# Side-chain replacements in a minibinder against a Dyadobacter response regulator

The target was a NarL/FixJ family DNA-binding response regulator from Dyadobacter.

Target sequence: MTRVLLLIKNDFFRLGITASILENVSDASIAETDSWENLQAALKKSYFDILVLDIKLSNLSNLNSFDSIRRIQPNIKILILGEENEKVWAIPYLKKGVDGICLKTVTKFEFQSALSTIIKGKKYIFDRIADFLLEGLMDQNLMTLLSTRESEILQFLLKGSRTAEIAKELKLAPSTISTMKFKIYRKMQVKNVVDLVNKVESY

Starting binder: SDETPEERGRRERHDLARIVGILLWQYRFDNGKLTLDRARKLLSIVRSLLQAHADAGDPADAPDVVMARAGEAWLEEWIAAQ

This is the structural model for those sequences.
Amino acid sequence: MTRVLLLIKNDFFRLGITASILENVSDASIAETDSWENLQAALKKSYFDILVLDIKLSNLSNLNSFDSIRRIQPNIKILILGEENEKVWAIPYLKKGVDGICLKTVTKFEFQSALSTIIKGKKYIFDRIADFLLEGLMDQNLMTLLSTRESEILQFLLKGSRTAEIAKELKLAPSTISTMKFKIYRKMQVKNVVDLVNKVESY
Amino acid sequence: SDETPEERGRRERHDLARIVGILLWQYRFDNGKLTLDRARKLLSIVRSLLQAHADAGDPADAPDVVMARAGEAWLEEWIAAQ
Repeated sequence: MTRVLLLIKNDFFRLGITASILENVSDASIAETDSWENLQAALKKSYFDILVLDIKLSNLSNLNSFDSIRRIQPNIKILILGEENEKVWAIPYLKKGVDGICLKTVTKFEFQSALSTIIKGKKYIFDRIADFLLEGLMDQNLMTLLSTRESEILQFLLKGSRTAEIAKELKLAPSTISTMKFKIYRKMQVKNVVDLVNKVESY
Repeated sequence: SDETPEERGRRERHDLARIVGILLWQYRFDNGKLTLDRARKLLSIVRSLLQAHADAGDPADAPDVVMARAGEAWLEEWIAAQ
């Protein structure tokens, strides 16, 4: 019996995902949640084989939840459903060891293929994400070289957050944030936040 | 916690190896998506990763090195067959 846990906020999408799983995996048991808190509570109460997450990839605070998930159930397989325009943010999640990333807009067949791949213990990445990674690595695209912490700070910078706000949110000294901003600018080969935003949006 | 430069280098090589491993697996699972251009690009990346491990003195039986070696061999065979 395959035990699946969902984190999907949109109820029509969740219903479609649930139906797609049951059609393809005859012995699936599906639990549904709509918040990180309820997800963690479910993980503490029951064993699950697979976690399917509909999350905003550009919200890198989500990365903090993966450490908690791995502490509770170290071997759970994780499939993320993301947006096409967020493929640049896939790298930090891959570094956290997620087993697959596909787009929310994939067909039922493509989702079922991704799920079957993950069930077999294999990795799955939607083609456009794989192509982005391959081209990024070949071109020495410095987005692929950012640390997870640098990627978190980048996300705040793209939202227009000031150094003091980032420092407060991440519980770090403002001088630490300033140093890491300089490293991000160097790695991204930009001089200021406006250039940074333009470069990231061009991906 | 404070990472030494050596520990940071090892972690960064492992992170890159993880991404490379995912790409190798994706194209091995669905061979129809691999083109000659993509295969040559990925082979270049795998060889660079292997060189980074060798430069760091990482053991030949380390899982990341074994994975990268297997990927190299598979890509060389695939390219030769085209």

All structures and effects described here were computed, not measured.

## Leu23→Tyr

Leu23, in the binder's first helix, rested against target Ala130 and Leu133. With tyrosine there, predicted binding deteriorated sharply relative to the starting baseline. The variant could not be placed reliably on the target, perhaps because the ring was too large for this hydrophobic site.

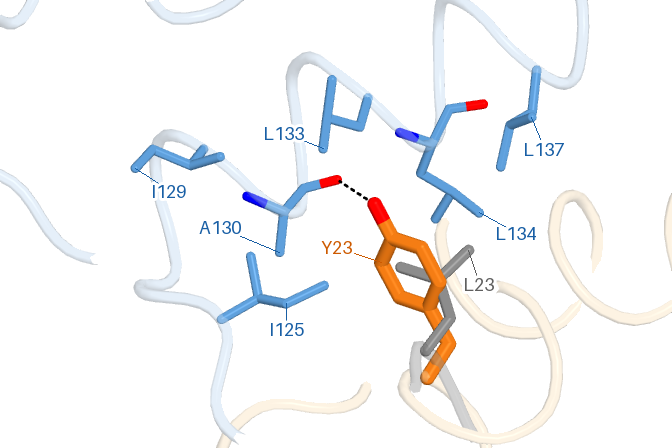
Leu23→Tyr, with the old side chain in gray, the new one in orange, and target residues including Ala130, Leu133 and Leu134 in blue. These views use one predicted model apiece and draw its polar contacts as dashes; a bond that most other predictions lack is treated as absent in the text.

## Ile45→Phe

Ile45, in the binder's second helix, touched target Leu137 and Met138. The modelled grip of the phenylalanine variant loosened. The ring kept Leu137 but lost Met138, suggesting that it fitted this helical surface less well than a branched chain.

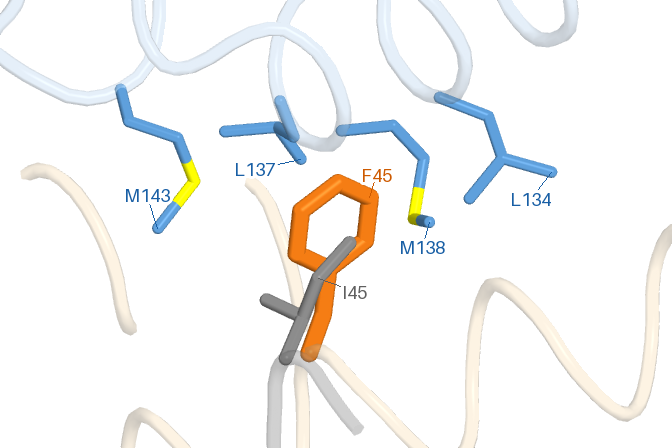
Ile45→Phe beside target Leu134, Leu137 and Met138.

## Leu23→Asp and Trp25→Pro

In the first helix, binder Leu23 contacted target Ala130 and Leu133, while Trp25 lay against target Lys122. Introducing aspartate and proline greatly lowered predicted affinity, and no dependable binding arrangement emerged. Burying a charge or disrupting the helix could each have been responsible.

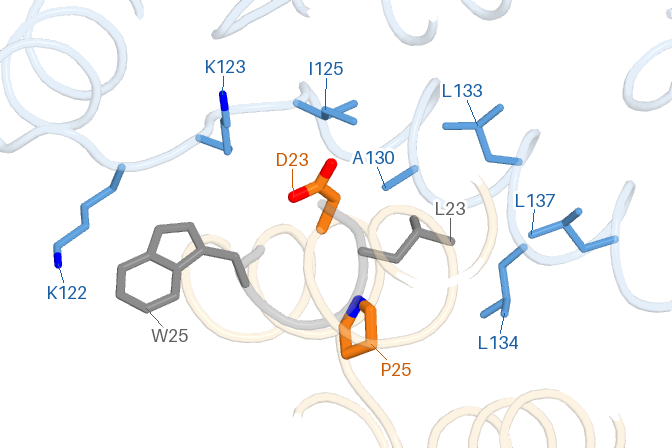
Leu23→Asp and Trp25→Pro overlaid on the baseline pose, near target Lys122, Ala130 and Leu133.

## Leu16→Val

Leu16, in the binder's first helix, only grazed target Leu137. The complex bearing valine was predicted to be tighter, and this variant became the baseline. Val16 settled against Leu137, and binder Arg11 reached target Ser147, although binder Ile22 lost target Leu94. The shorter side chain may have let the helix seat better.

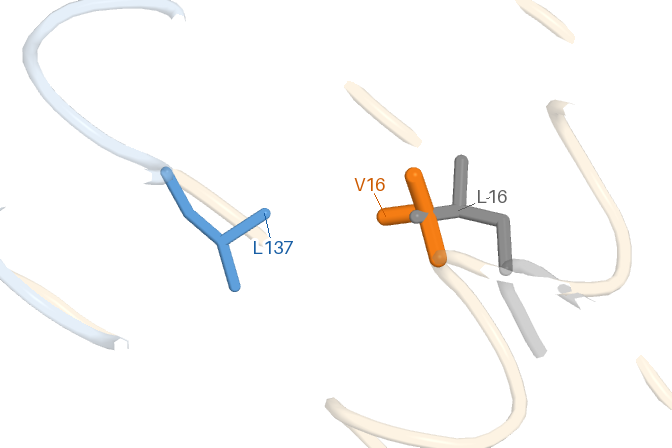
Leu16→Val beside target Leu137.

## Leu23→Val and Gln26→Tyr

Binder Leu23 now touched target Ala130 and Leu134, and Gln26, a turn along the helix, hydrogen-bonded to the backbone of target Ile125. With both replaced, computed binding deteriorated severely.

Val23 contacted target Leu133 instead. Tyr26 lay across target Ile125, Asp127 and Ala130, exchanging the backbone bond for one to Asp127, and binder Glu12 lost its salt bridge to target Lys187. Poorer hydrophobic filling and the missing backbone bond were both plausible causes, but neither replacement was tested alone.

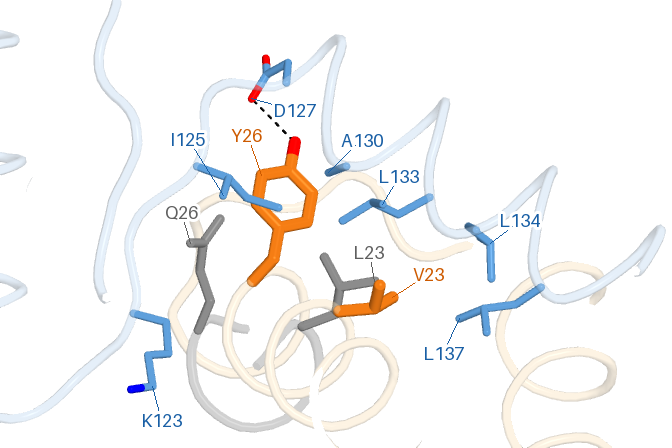
Leu23→Val and Gln26→Tyr near target Ile125, Asp127, Ala130 and Leu133.

## Asp15→Tyr and Leu23→His

On the binder's first helix, Asp15 formed a salt bridge with target Lys95, and Leu23 met target Ala130 and Leu134. This variant's predicted grip loosened drastically, leaving its position on the target uncertain. Removing the charge pair, putting a polar ring on a nonpolar patch, or both may have caused this.

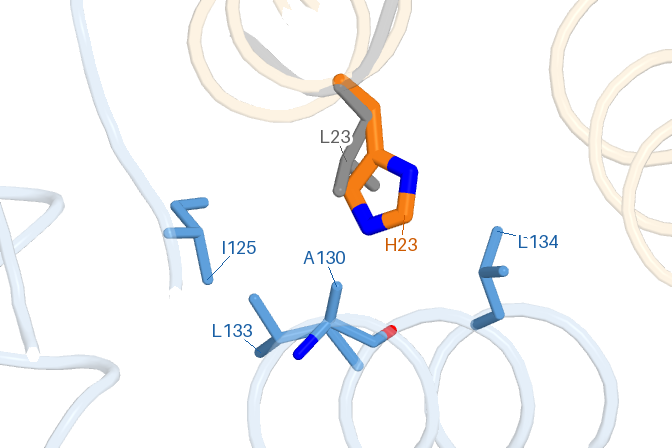
Leu23→His overlaid on the baseline pose, near target Ile125, Ala130, Leu133 and Leu134.

## Lys33→Arg

Lys33, in the loop between the binder's first two helices, made a salt bridge with target Asp127. Introducing arginine raised predicted affinity, and the replacement was carried forward. Arg33 kept the bridge, leaned on target Tyr124 and hydrogen-bonded to the backbone of target Ile125. Its broad guanidinium group probably served more partners at once than lysine's amine could.

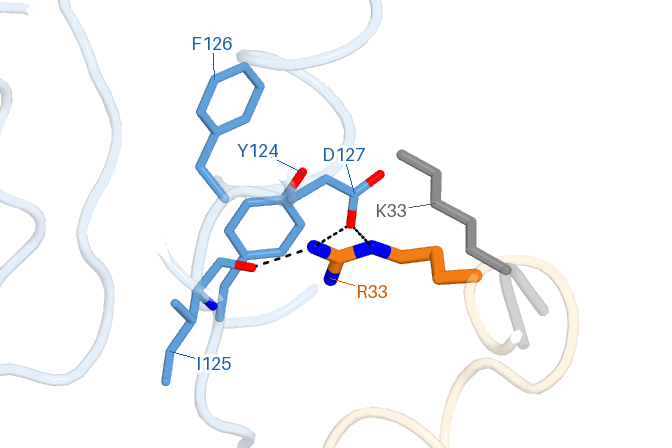
Lys33→Arg beside target Tyr124, Ile125 and Asp127.

## Arg33→Trp

The binder's new loop arginine engaged target Tyr124, Ile125 and Asp127. With tryptophan in its place, the modelled complex was looser than the baseline. Trp33 touched target Asp127, Ala130 and Leu134 and hydrogen-bonded to Asp131, which apparently did not repay the lost salt bridge and backbone bond.

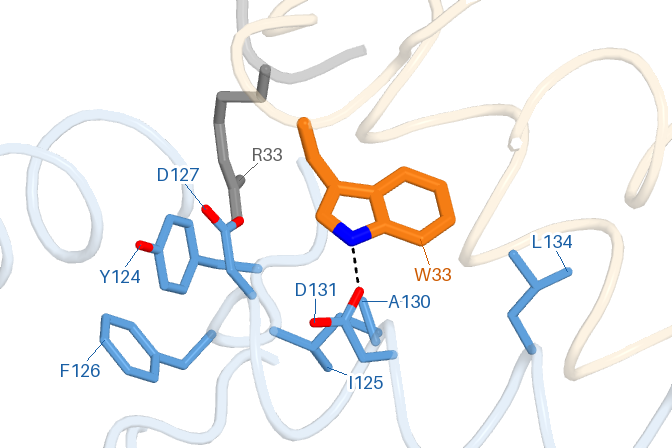
Arg33→Trp among target Tyr124, Asp127, Ala130, Asp131 and Leu134.

## Ile19→Glu

Ile19, in the binder's first helix, sat against target Leu94. With glutamate, predicted binding deteriorated steeply. No trustworthy complex was obtained, but the cost of stripping water from a carboxylate at a hydrophobic contact was a likely reason.

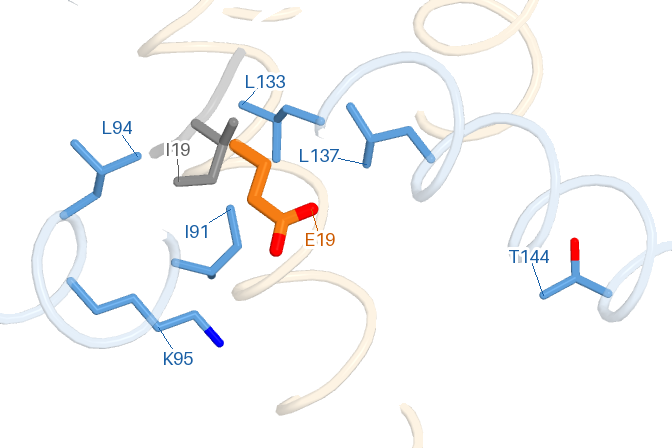
Ile19→Glu near target Leu94, Lys95, Leu133 and Leu137.

## Arg8→Glu

Arg8, early in the binder's first helix, paired with target Glu150 but also lay close to target Lys183 and Lys187. The glutamate variant's computed grip tightened, making it the baseline. Glu8 bridged to both lysines, and binder Arg11 gained a hydrogen bond to the backbone of target Leu145. Attraction to the lysines seemingly outweighed the new repulsion from Glu150.

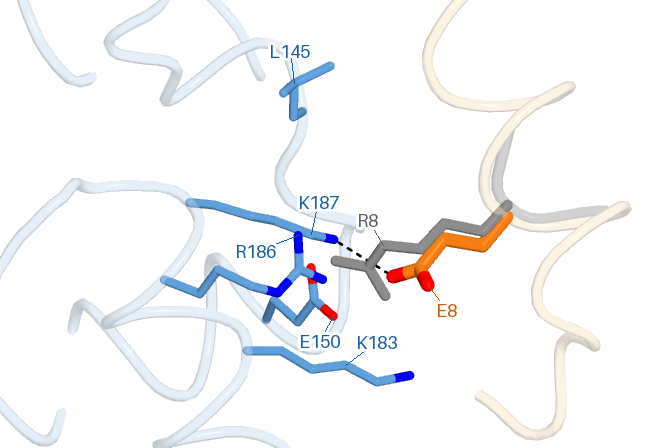
Arg8→Glu near target Glu150, Lys183 and Lys187.

## Ile22→Leu

Ile22, in the binder's first helix, contacted target Lys123 and Ile125. Introducing leucine kept predicted affinity about level, so the baseline stood. Leu22 retained Lys123 and swapped Ile125 for target Leu94, apparently an even trade of nonpolar contacts.

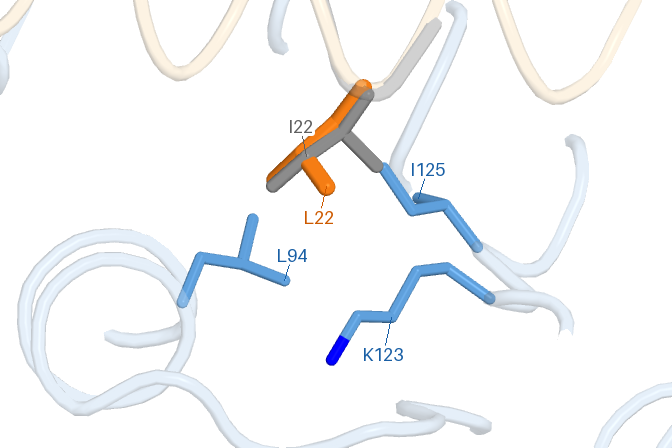
Ile22→Leu beside target Leu94, Lys123 and Ile125.

## Ile45→Val

From the second helix, binder Ile45 now spanned target Leu134, Leu137 and Met138. The complex bearing valine was predicted to be much like the baseline, and the replacement was not kept. Val45 lost Leu134, and binder Ser44 lost Met138, but valine's hold on Leu137 and Met138 seemed sufficient.

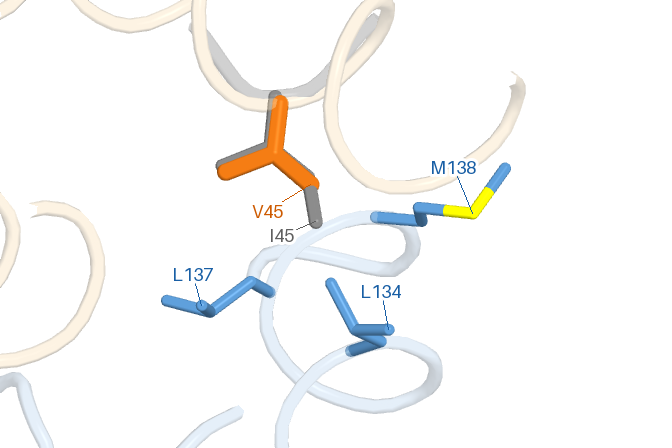
Ile45→Val beside target Leu134, Leu137 and Met138.

## Trp25→Asp and Val46→Ile

Binder Trp25 lay against target Lys122, whereas Val46, in the second helix, had no lasting target contact. Modelled binding persisted essentially unchanged, and the pair was not adopted. Neither new residue consistently reached the target, though binder Phe29 picked up target Lys120. The tryptophan contact appeared dispensable.

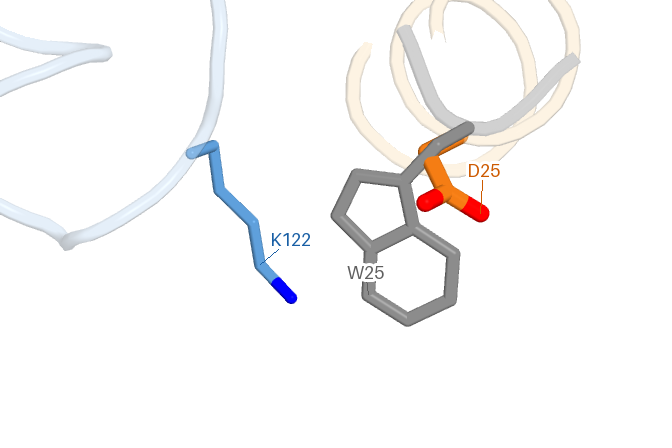
Trp25→Asp beside target Lys122.

## Glu8→Asp

Binder Glu8 bridged to target Lys183 and Lys187, close to Glu150. The aspartate variant's predicted grip neither tightened nor loosened appreciably, so glutamate stayed. The shorter Asp8, still near Glu150, paired only with Lys187, suggesting that charge mattered more than reach.

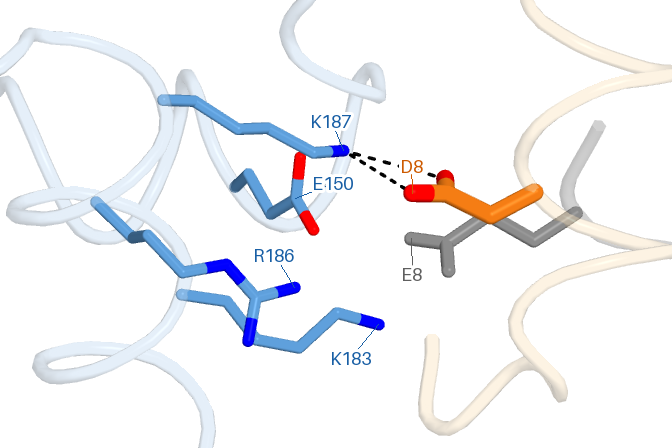
Glu8→Asp near target Glu150, Lys183 and Lys187.

## Phe29→Trp

Phe29, late in the binder's first helix, touched target Thr117 and Lys122. Introducing tryptophan left computed affinity about the same, and phenylalanine was retained. Trp29 kept Lys122 and traded Thr117 for target Lys120, so this site probably had room for either ring.

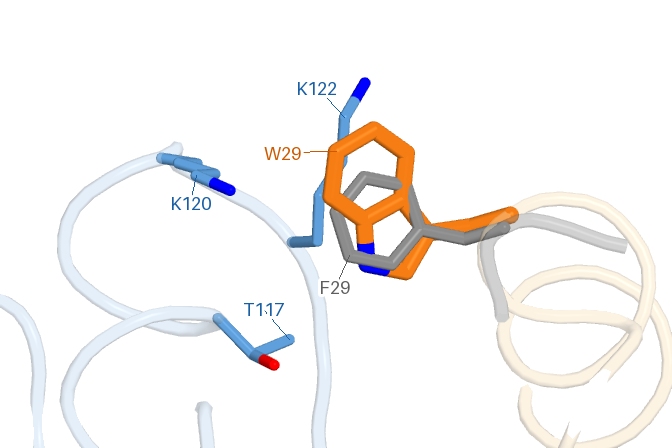
Phe29→Trp beside target Thr117, Lys120 and Lys122.

## Glu12→Thr

Glu12, in the binder's first helix, rested on target Leu145 and formed a salt bridge with target Lys187. The complex bearing threonine was predicted to be about as tight as the baseline, which stayed in place. Thr12 kept only Leu145. The bridge may have mattered little because binder Glu8 also paired with Lys187.

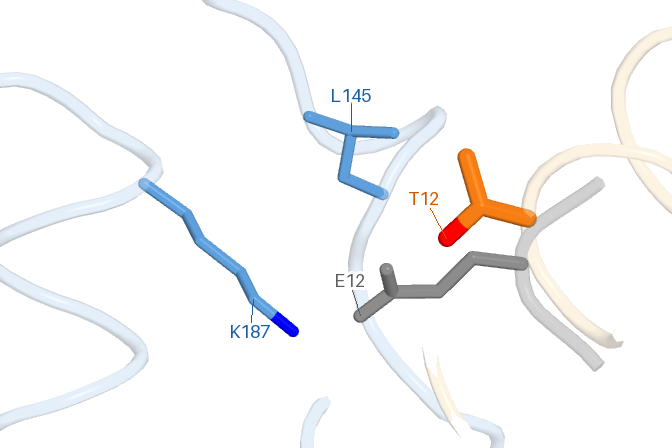
Glu12→Thr beside target Leu145 and Lys187.

## Ile22→Leu and Trp25→Asp

In the first helix, binder Ile22 contacted target Lys123 and Ile125, and Trp25 touched target Lys122. With both replaced, predicted binding improved, and the pair was kept. Leu22 met target Leu94 and Lys123, while Asp25 had no stable partner. Neither replacement had helped in its earlier variant, and the contacts did not explain why they helped together.

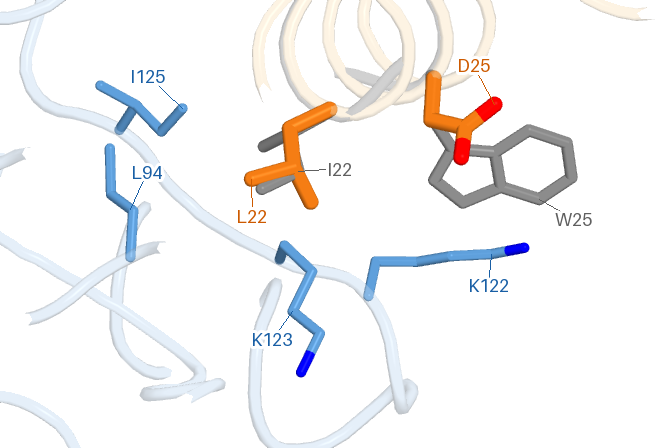
Ile22→Leu and Trp25→Asp near target Leu94, Lys122, Lys123 and Ile125.

## The resulting design and the target's preferences

The best variant carried Arg8→Glu, Leu16→Val, Ile22→Leu, Trp25→Asp and Lys33→Arg. Its predicted binding was far better than the starting binder's, and its interface was modelled with confidence.

Final binder: SDETPEEEGRRERHDVARIVGLLLDQYRFDNGRLTLDRARKLLSIVRSLLQAHADAGDPADAPDVVMARAGEAWLEEWIAAQ

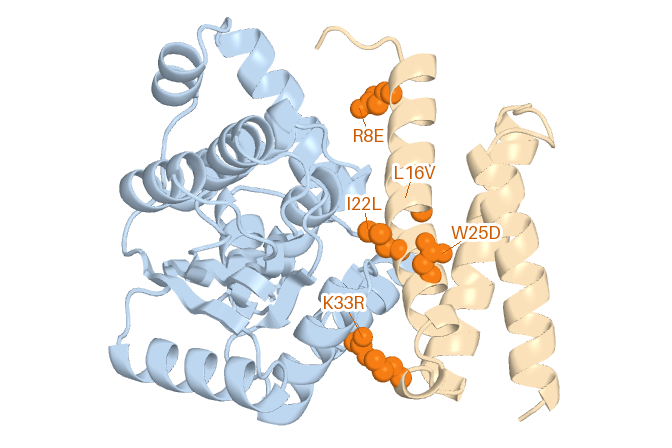
The whole final complex, with the target in pale blue, the binder in pale orange, and side chains that differ from the start as orange spheres.

The predictions favored an aliphatic core, with binder Val16, Ile19, Leu22 and Leu23 facing target Leu94, Ala130, Leu134 and Leu137. Binder Leu42 and Ile45 extended it across target Leu134, Leu137 and Met138, and valine served about as well at position 45.

Around that core, they favored an acidic residue at binder position 8 for target Lys183 and Lys187, and arginine at 33 for target Asp127 and the Ile125 backbone, which binder Gln26 also bonded. Binder Asp15 and Arg18 held target Lys95, while binder Arg38 and Lys41 paired with target Asp127, Asp131 and Glu135, although none of these four binder residues was varied alone. Binder positions 12 and 29 tolerated the replacements tried, and Leu22 and Asp25 were favored as a pair.

The predictions argued against glutamate at binder position 19, bulky aromatics at 33 or 45, and giving up Leu23. Every variant lacking that leucine fared far worse, though only tyrosine was tested there without a second replacement.